The target was the proteinase inhibitor I42 chagasin domain-containing protein from Enhygromyxa salina.

Target sequence: MQVEEEPAQASSAITLGDLQTEITAPVGAELYYAYPDHASVGYGAVFEVEDPQIIQHLRTDVAFEQSKADRAGKTGADKATGTFVFKAVAPGTTGLRITRKFRGETEYEAAFTITVVEP

Starting nanobody, numbered sequentially along the chain: QVQLQESGGGLVQAGGSLRLSCTYSGQISDFTELGWFRQAPGKERETVATILFLFGTTQYADAVKGRFTISRDNAKDTVYLEMNSLKPEDTAVYYCASLDRLSISGDEVNWGQGTQVTVSS

Folding the sequences together gives this model.
Amino acid sequence: MQVEEEPAQASSAITLGDLQTEITAPVGAELYYAYPDHASVGYGAVFEVEDPQIIQHLRTDVAFEQSKADRAGKTGADKATGTFVFKAVAPGTTGLRITRKFRGETEYEAAFTITVVEP
Amino acid sequence: QVQLQESGGGLVQAGGSLRLSCTYSGQISDFTELGWFRQAPGKERETVATILFLFGTTQYADAVKGRFTISRDNAKDTVYLEMNSLKPEDTAVYYCASLDRLSISGDEVNWGQGTQVTVSS
Repeated sequence: MQVEEEPAQASSAITLGDLQTEITAPVGAELYYAYPDHASVGYGAVFEVEDPQIIQHLRTDVAFEQSKADRAGKTGADKATGTFVFKAVAPGTTGLRITRKFRGETEYEAAFTITVVEP
Repeated sequence: QVQLQESGGGLVQAGGSLRLSCTYSGQISDFTELGWFRQAPGKERETVATILFLFGTTQYADAVKGRFTISRDNAKDTVYLEMNSLKPEDTAVYYCASLDRLSISGDEVNWGQGTQVTVSS
């Protein structure tokens, strides 16, 4: 039985929290930021990537708490979890800023420093 | 709004293990993030480990990776910090802290009272 380290090509998943904003990620990692999304009452979020050659936004997922049938015709029933998904695509260091808004006003801003390294 | 109580600190020999507990109560949500921080005398407070309740996902400071594990027991409303292979450099007051992304009034961190960990050589 050969003792080998598993291949490094498996992507890692990193969930970004607000309590630790200096992040090291290997190339190929996916980074997730979940936020409360409740558009009918004015909750939402935006992001800004400082260097998109280092970190790329892949997609934004939205998962509603109530089913489509339960939400039909109901004011304020669109409560959801949004998730920004980014990918570390090249070595380097970049800023990533998440701005959470309530009724168009900045409520909170998280500023991450992401250092991407070779596996 | 969230109340935090740490326990489990103490004196331990280098190479030993210790488990800290942070019991939480009050208003929590899937967007609650809870973490362990530490502060040695004359040093700034630093992040040790964090857990985001939504996914149970964790992050660690480089100095503790592979030695410390943060985990949550939902049934006991408690987050643990399992500390293994302790070094004298781990000596500090350890604080539990929390933040909730649903807070409309801001992003104020709620701090516990702290528990002392002393690692003797």

All complexes were modeled, so the structures and binding outcomes are predictions, not measurements.

## Step 1: Histidine at position 99

The CDR3 swap L99H came out about level with the starting nanobody in the prediction. Leucine had rested against target D18 and L19. Histidine kept both contacts, hydrogen-bonded to D18 and reached target Y108. These additions brought no clear advantage, so the starting design remained the parent sequence.

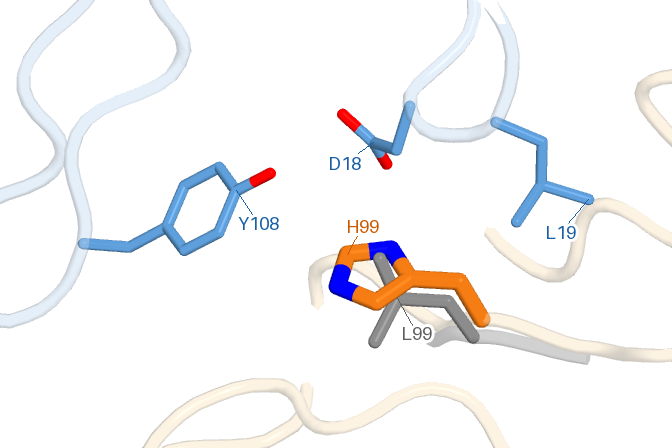
L99H is shown beside target D18, L19 and Y108, with the old side chain gray, the new one orange and target residues blue. Only one of the repeated predictions is pictured each time, with dashes for its possible hydrogen bonds; a bond that most other predictions lack is treated as absent in the text.

## Step 2: Two charged CDR3 residues

R101W+D107E fell far behind the parent sequence in the prediction and was dropped. Binder R101 had formed a salt bridge with target D18 and hydrogen bonds to target Y33 and the backbone of L16 and A34, while binder D107 touched target Y108. The variant could not be placed reliably. Tryptophan lacks arginine's charge and its multiple hydrogen-bond donors, a plausible cause, although neither swap was tested alone.

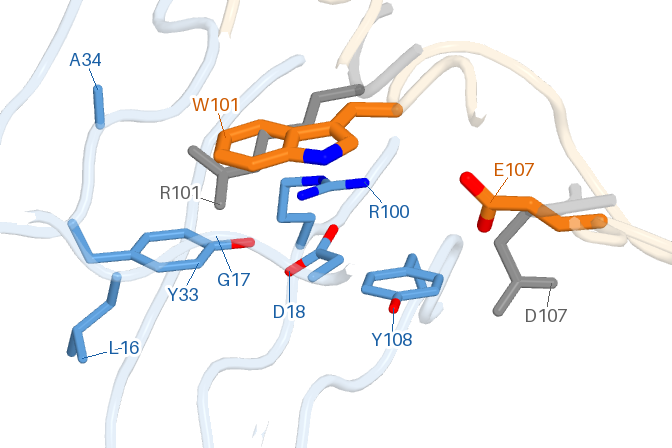
R101W+D107E is shown with target L16, D18, Y33, A34, R100 and Y108.

## Step 3: Methionine at position 31

With F31M in CDR1, the nanobody came out far behind in the prediction. Phenylalanine had lain against target A34, Y35, P36 and T81, whereas the methionine variant found no dependable binding position. This suggested that a flexible chain was a poor substitute for a flat, rigid ring on that patch. The parent sequence kept F31.

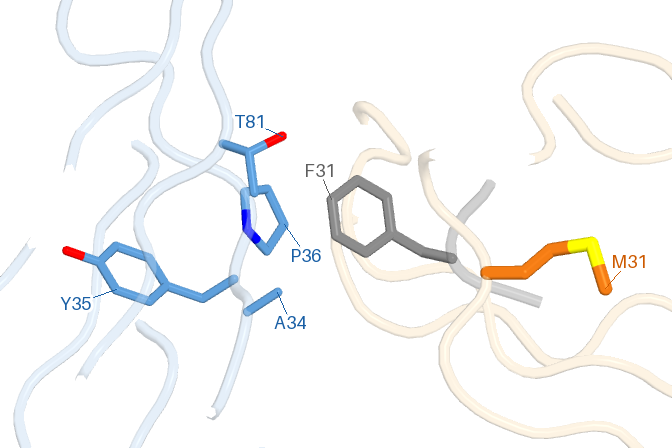
F31M appears next to target A34, Y35, P36 and T81.

## Step 4: Swaps in CDR1 and CDR2

The prediction put F31Y+L54M+Q59K behind the parent sequence, which was retained. Besides the ring contacts of binder F31, L54 had grazed target A34 and T81, and Q59 had hydrogen-bonded to the backbone of target T15. The variant's placement was uncertain. Burying tyrosine's hydroxyl or disturbing the glutamine's bond might have been costly, but the effects could not be separated.

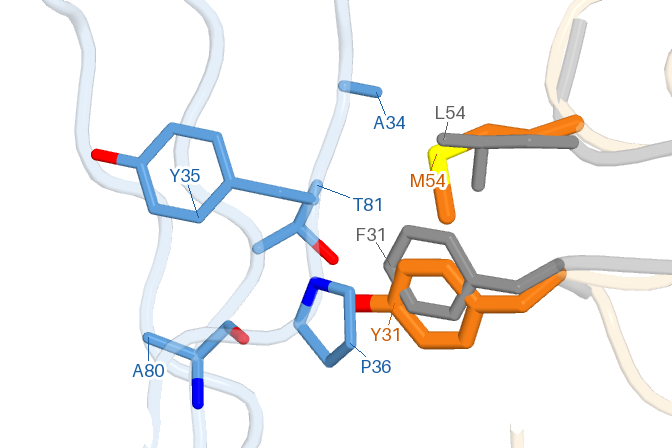
F31Y+L54M is overlaid on the parent's pose near target A34, Y35, P36 and T81.

## Step 5: Aspartate at position 102

L102D finished roughly even with the parent sequence in the prediction and was not adopted. Both leucine and aspartate at this CDR3 position leaned on target P36. Since a small acid could replace a hydrophobic side chain, this contact probably depended little on side-chain chemistry.

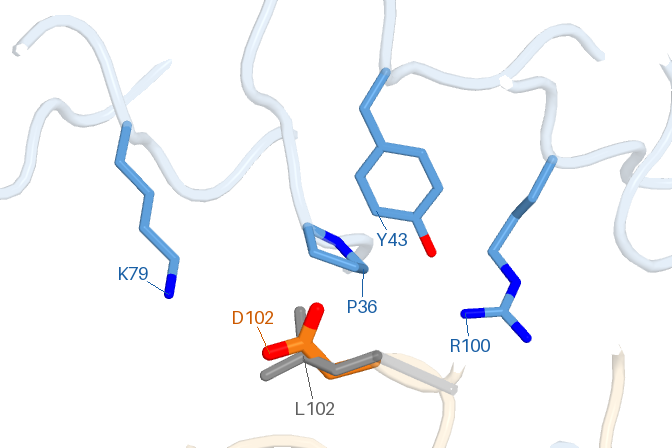
L102D is drawn with target P36, Y43, K79 and R100.

## Step 6: Two tyrosines in CDR3

A97Y+I104Y landed far behind in the prediction and was discarded. Binder A97 had only brushed target L19, and binder I104 had sat against target Y43. No trustworthy complex emerged for the variant. Both swaps added bulk, so crowding or a reshaped loop was possible, but neither could be singled out.

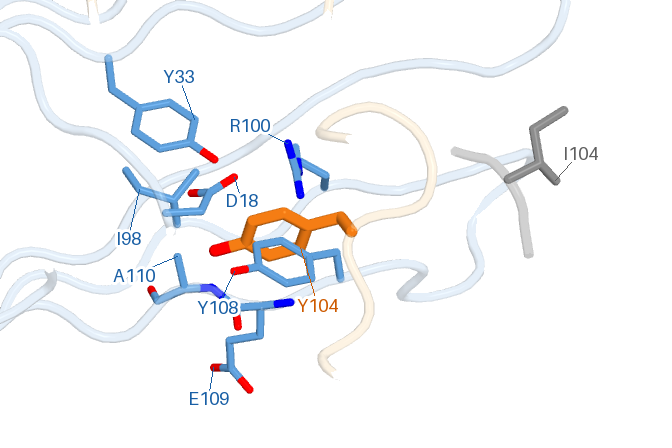
I104Y is laid onto the parent's pose near target D18, Y33, R100 and Y108.

## Step 7: Tryptophan at position 31

F31W came out ahead in the prediction. Tryptophan covered the same target residues as phenylalanine, A34, Y35, P36 and T81, and elsewhere the binder's framework residue T47 gained a hydrogen bond to target Q20. The broader ring system probably fitted the patch more fully while keeping the flat face that methionine lacked. This variant became the parent sequence.

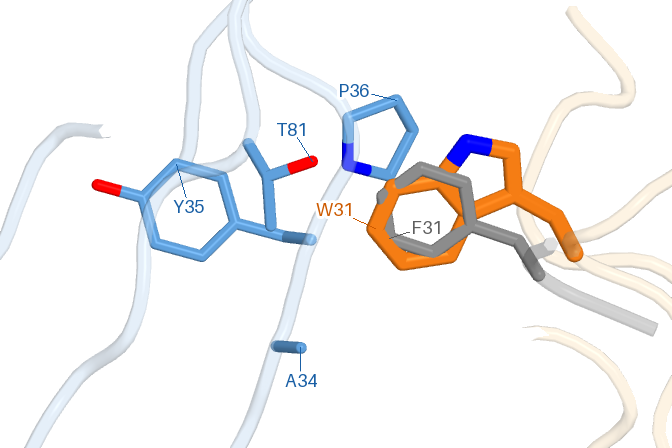
F31W is shown against target A34, Y35, P36 and T81.

## Step 8: Positions 31 and 104

W31L+I104H ended far behind the new parent sequence in the prediction and was set aside. It removed the binder's ring from the patch around target P36 and put a more polar residue where isoleucine had met target Y43 and E107. The resulting model was too uncertain to read. The loss echoed F31M, though histidine may also have contributed.

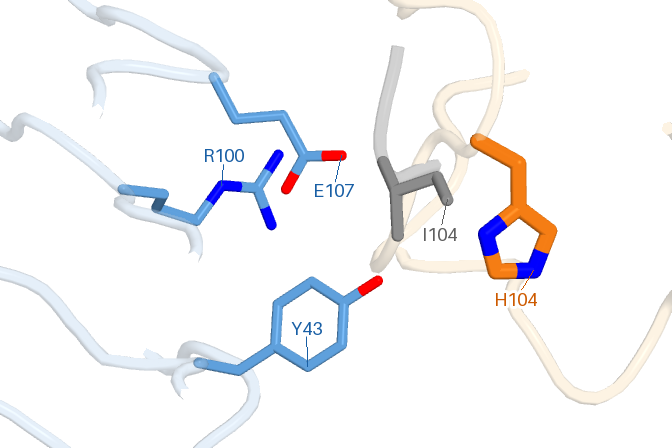
I104H is pictured with target Y43, R100 and E107.

## Step 9: Swaps in CDR2 and CDR3

For F55E+L99R+L102Y, the prediction was essentially a tie. Binder F55 had no consistent contact in this parent, and glutamate only skimmed target T15. Binder R99 kept target L19, lost D18 and hydrogen-bonded to Y108, while binder Y102 reached beyond target P36 to Y43 and K79. Gains and losses may have cancelled, or each may have been small. The parent sequence stayed unchanged.

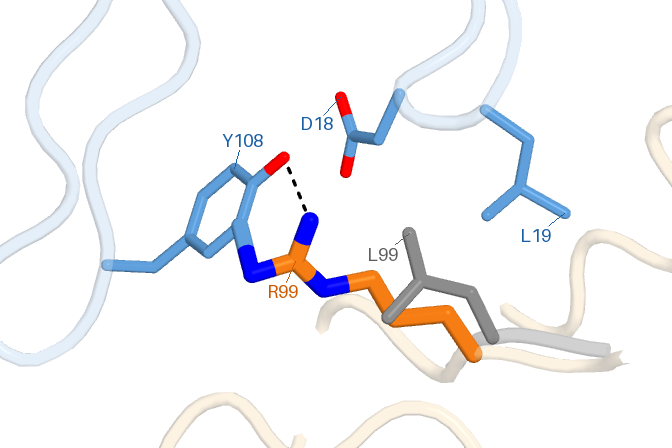
L99R is displayed beside target D18, L19 and Y108.

## Step 10: Positions 33 and 57

E33R+T57H came out far behind in the prediction, had no reliable docked arrangement and was rejected. Binder T57 had touched target T15. Binder E33 had nestled against target G17 and L19, accepting backbone hydrogen bonds from D18 and L19 despite D18's like charge. Arginine might seem a better neighbor for an acid, but its side chain cannot accept those bonds. That loss may have mattered more than charge, although T57H was not tested separately.

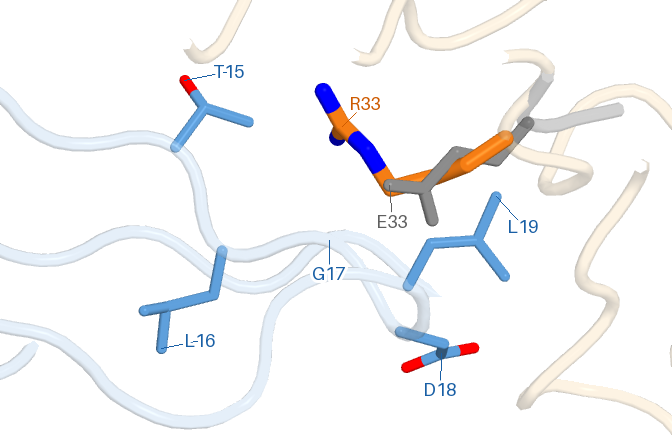
E33R is superimposed on the parent's pose beside target T15, L16, G17, D18 and L19.

## Step 11: Lysine at position 31

The single swap W31K left the nanobody far behind in the prediction. Tryptophan's contacts with target A34, Y35, P36 and T81 gave way to an ill-defined complex. A flexible, charged side chain probably suited this largely nonpolar patch poorly, and the parent sequence kept W31.

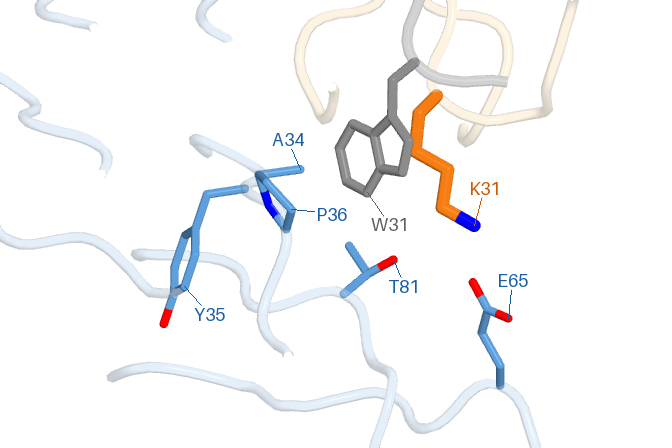
W31K is shown with target A34, Y35, P36, E65 and T81.

## Step 12: Histidine and proline in CDR3

L99H+D107P moved ahead in the prediction and became the parent sequence. Histidine kept leucine's contacts with target D18 and L19, added Y108 and hydrogen-bonded to D18 and R100. Binder position 107 had no stable contact before or after. Elsewhere, binder R101 shifted its packing from target D18 to P36, the backbone of binder L102 bonded to target Y43, and binder E108 met target Y108.

Proline restricts the backbone and may have settled the loop favorably. L99H alone had been neutral, but on an earlier parent, so the gain could have come from either swap or their combination.

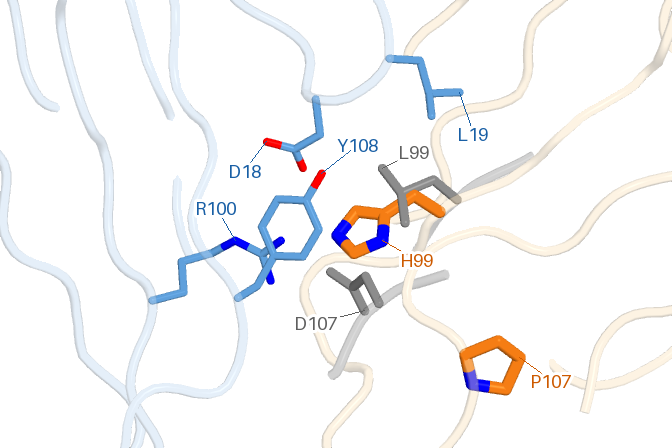
L99H+D107P appears with target D18, L19, R100 and Y108.

## Step 13: Swaps in CDR1 and CDR3

The prediction placed L34F+L102D+S105R ahead, and all three swaps entered the parent sequence. The contacts did not explain why. Binder position 34 still just grazed target L19. Binder D102 only brushed target P36 and K79, giving up leucine's closer packing and the backbone bond to target Y43, and binder R105 lost serine's faint contact with target E107.

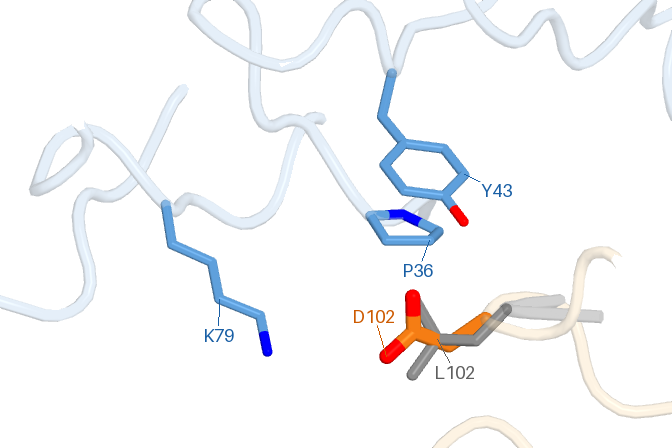
L102D is seen near target P36, Y43 and K79.

## Step 14: Leucine at position 103

S103L came out behind in the prediction, so the parent sequence kept serine. That CDR3 residue had scarcely reached target E107, whereas leucine pressed against target Y43, R100 and E107. Meanwhile, binder R101 lost its contact with target P36. The larger side chain may have made its new contacts at the expense of the loop's overall fit.

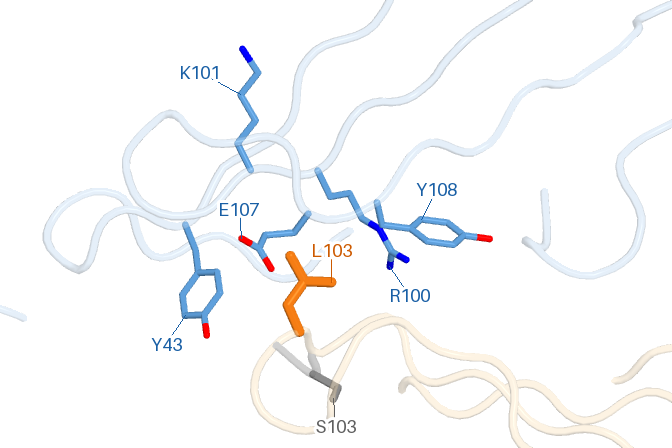
S103L is drawn among target Y43, R100, K101, E107 and Y108.

## Step 15: Valine at position 32

T32V pulled ahead in the prediction and was carried into the parent sequence. Neither residue made lasting contact with the target, so the interface offered no direct explanation. Replacing a hydroxyl with a methyl group may have steadied CDR1 between binder W31 and E33.

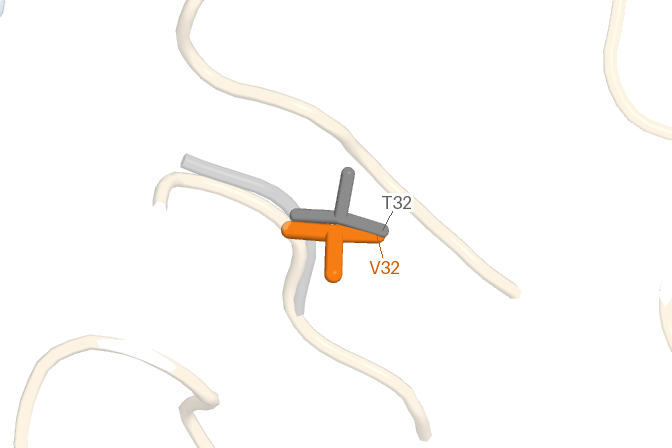
T32V is shown with no target residue close enough to draw.

## Step 16: Positions 34, 103 and 107

F34L+S103G+P107N dropped far behind in the prediction and was not kept. Binder position 34 stayed in marginal contact with target L19. In this parent, binder S103 hydrogen-bonded to target E107 and binder P107 rested against it. Glycine lost that bond and only skimmed target Y43, while asparagine bonded to target E107 and touched Y108.

Elsewhere, binder R101 traded packing with target P36 for D18 and gained a backbone bond to target Y43, binder L52 met target T15, and binder T50 lost target L19. Adding glycine and removing proline may have loosened CDR3 despite the new bonds, but no swap was isolated.

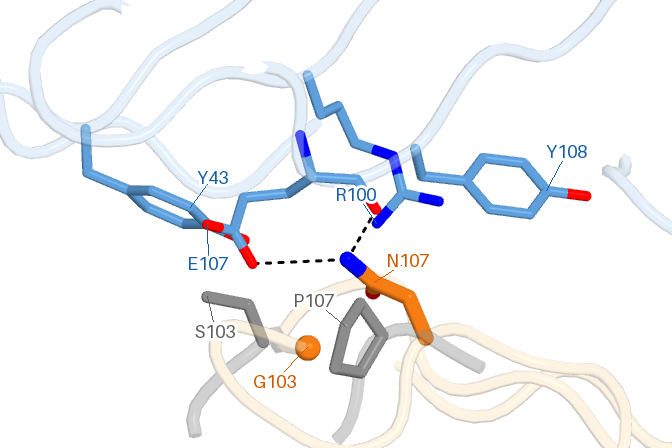
P107N+S103G is pictured with target Y43, R100, E107 and Y108.

## What the predictions favored

The best design came from step 15. It carried F31W+T32V+L34F+L99H+L102D+S105R+D107P and came out far ahead of the start in the prediction, with a confidently modeled interface.

Final sequence: QVQLQESGGGLVQAGGSLRLSCTYSGQISDWVEFGWFRQAPGKERETVATILFLFGTTQYADAVKGRFTISRDNAKDTVYLEMNSLKPEDTAVYYCASHDRDSIRGPEVNWGQGTQVTVSS

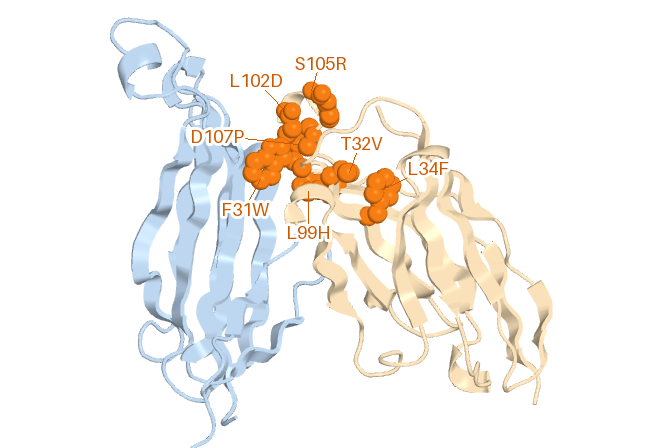
The final complex shows the target in pale blue and the binder in pale orange, with side chains that differ from the start as orange spheres.

The predictions favored a broad aromatic ring at binder position 31, with tryptophan the best tried, covering target A34, Y35, P36 and T81. Around the target loop containing D18 and L19, the favored designs kept binder E33 as a hydrogen-bond acceptor and binder R101 as a donor and salt-bridge partner. Binder F37, T50 and V109 packed around target L19, while binder F55, T57 and Q59 met target T15.

In CDR3, the preferred combination had H99 bonding to target R100, with a small polar S103 and a rigid P107 beside target E107. Position 102 tolerated varied chemistry, and in CDR1, valine was favored at 32 without a steady target contact.

The predictions argued against methionine or lysine at binder position 31 and leucine at 103. Combined swaps also cautioned, less directly, against replacing binder E33, R101 or I104, enlarging A97, or making CDR3 more flexible. Extra contacts alone were a poor guide to predicted binding.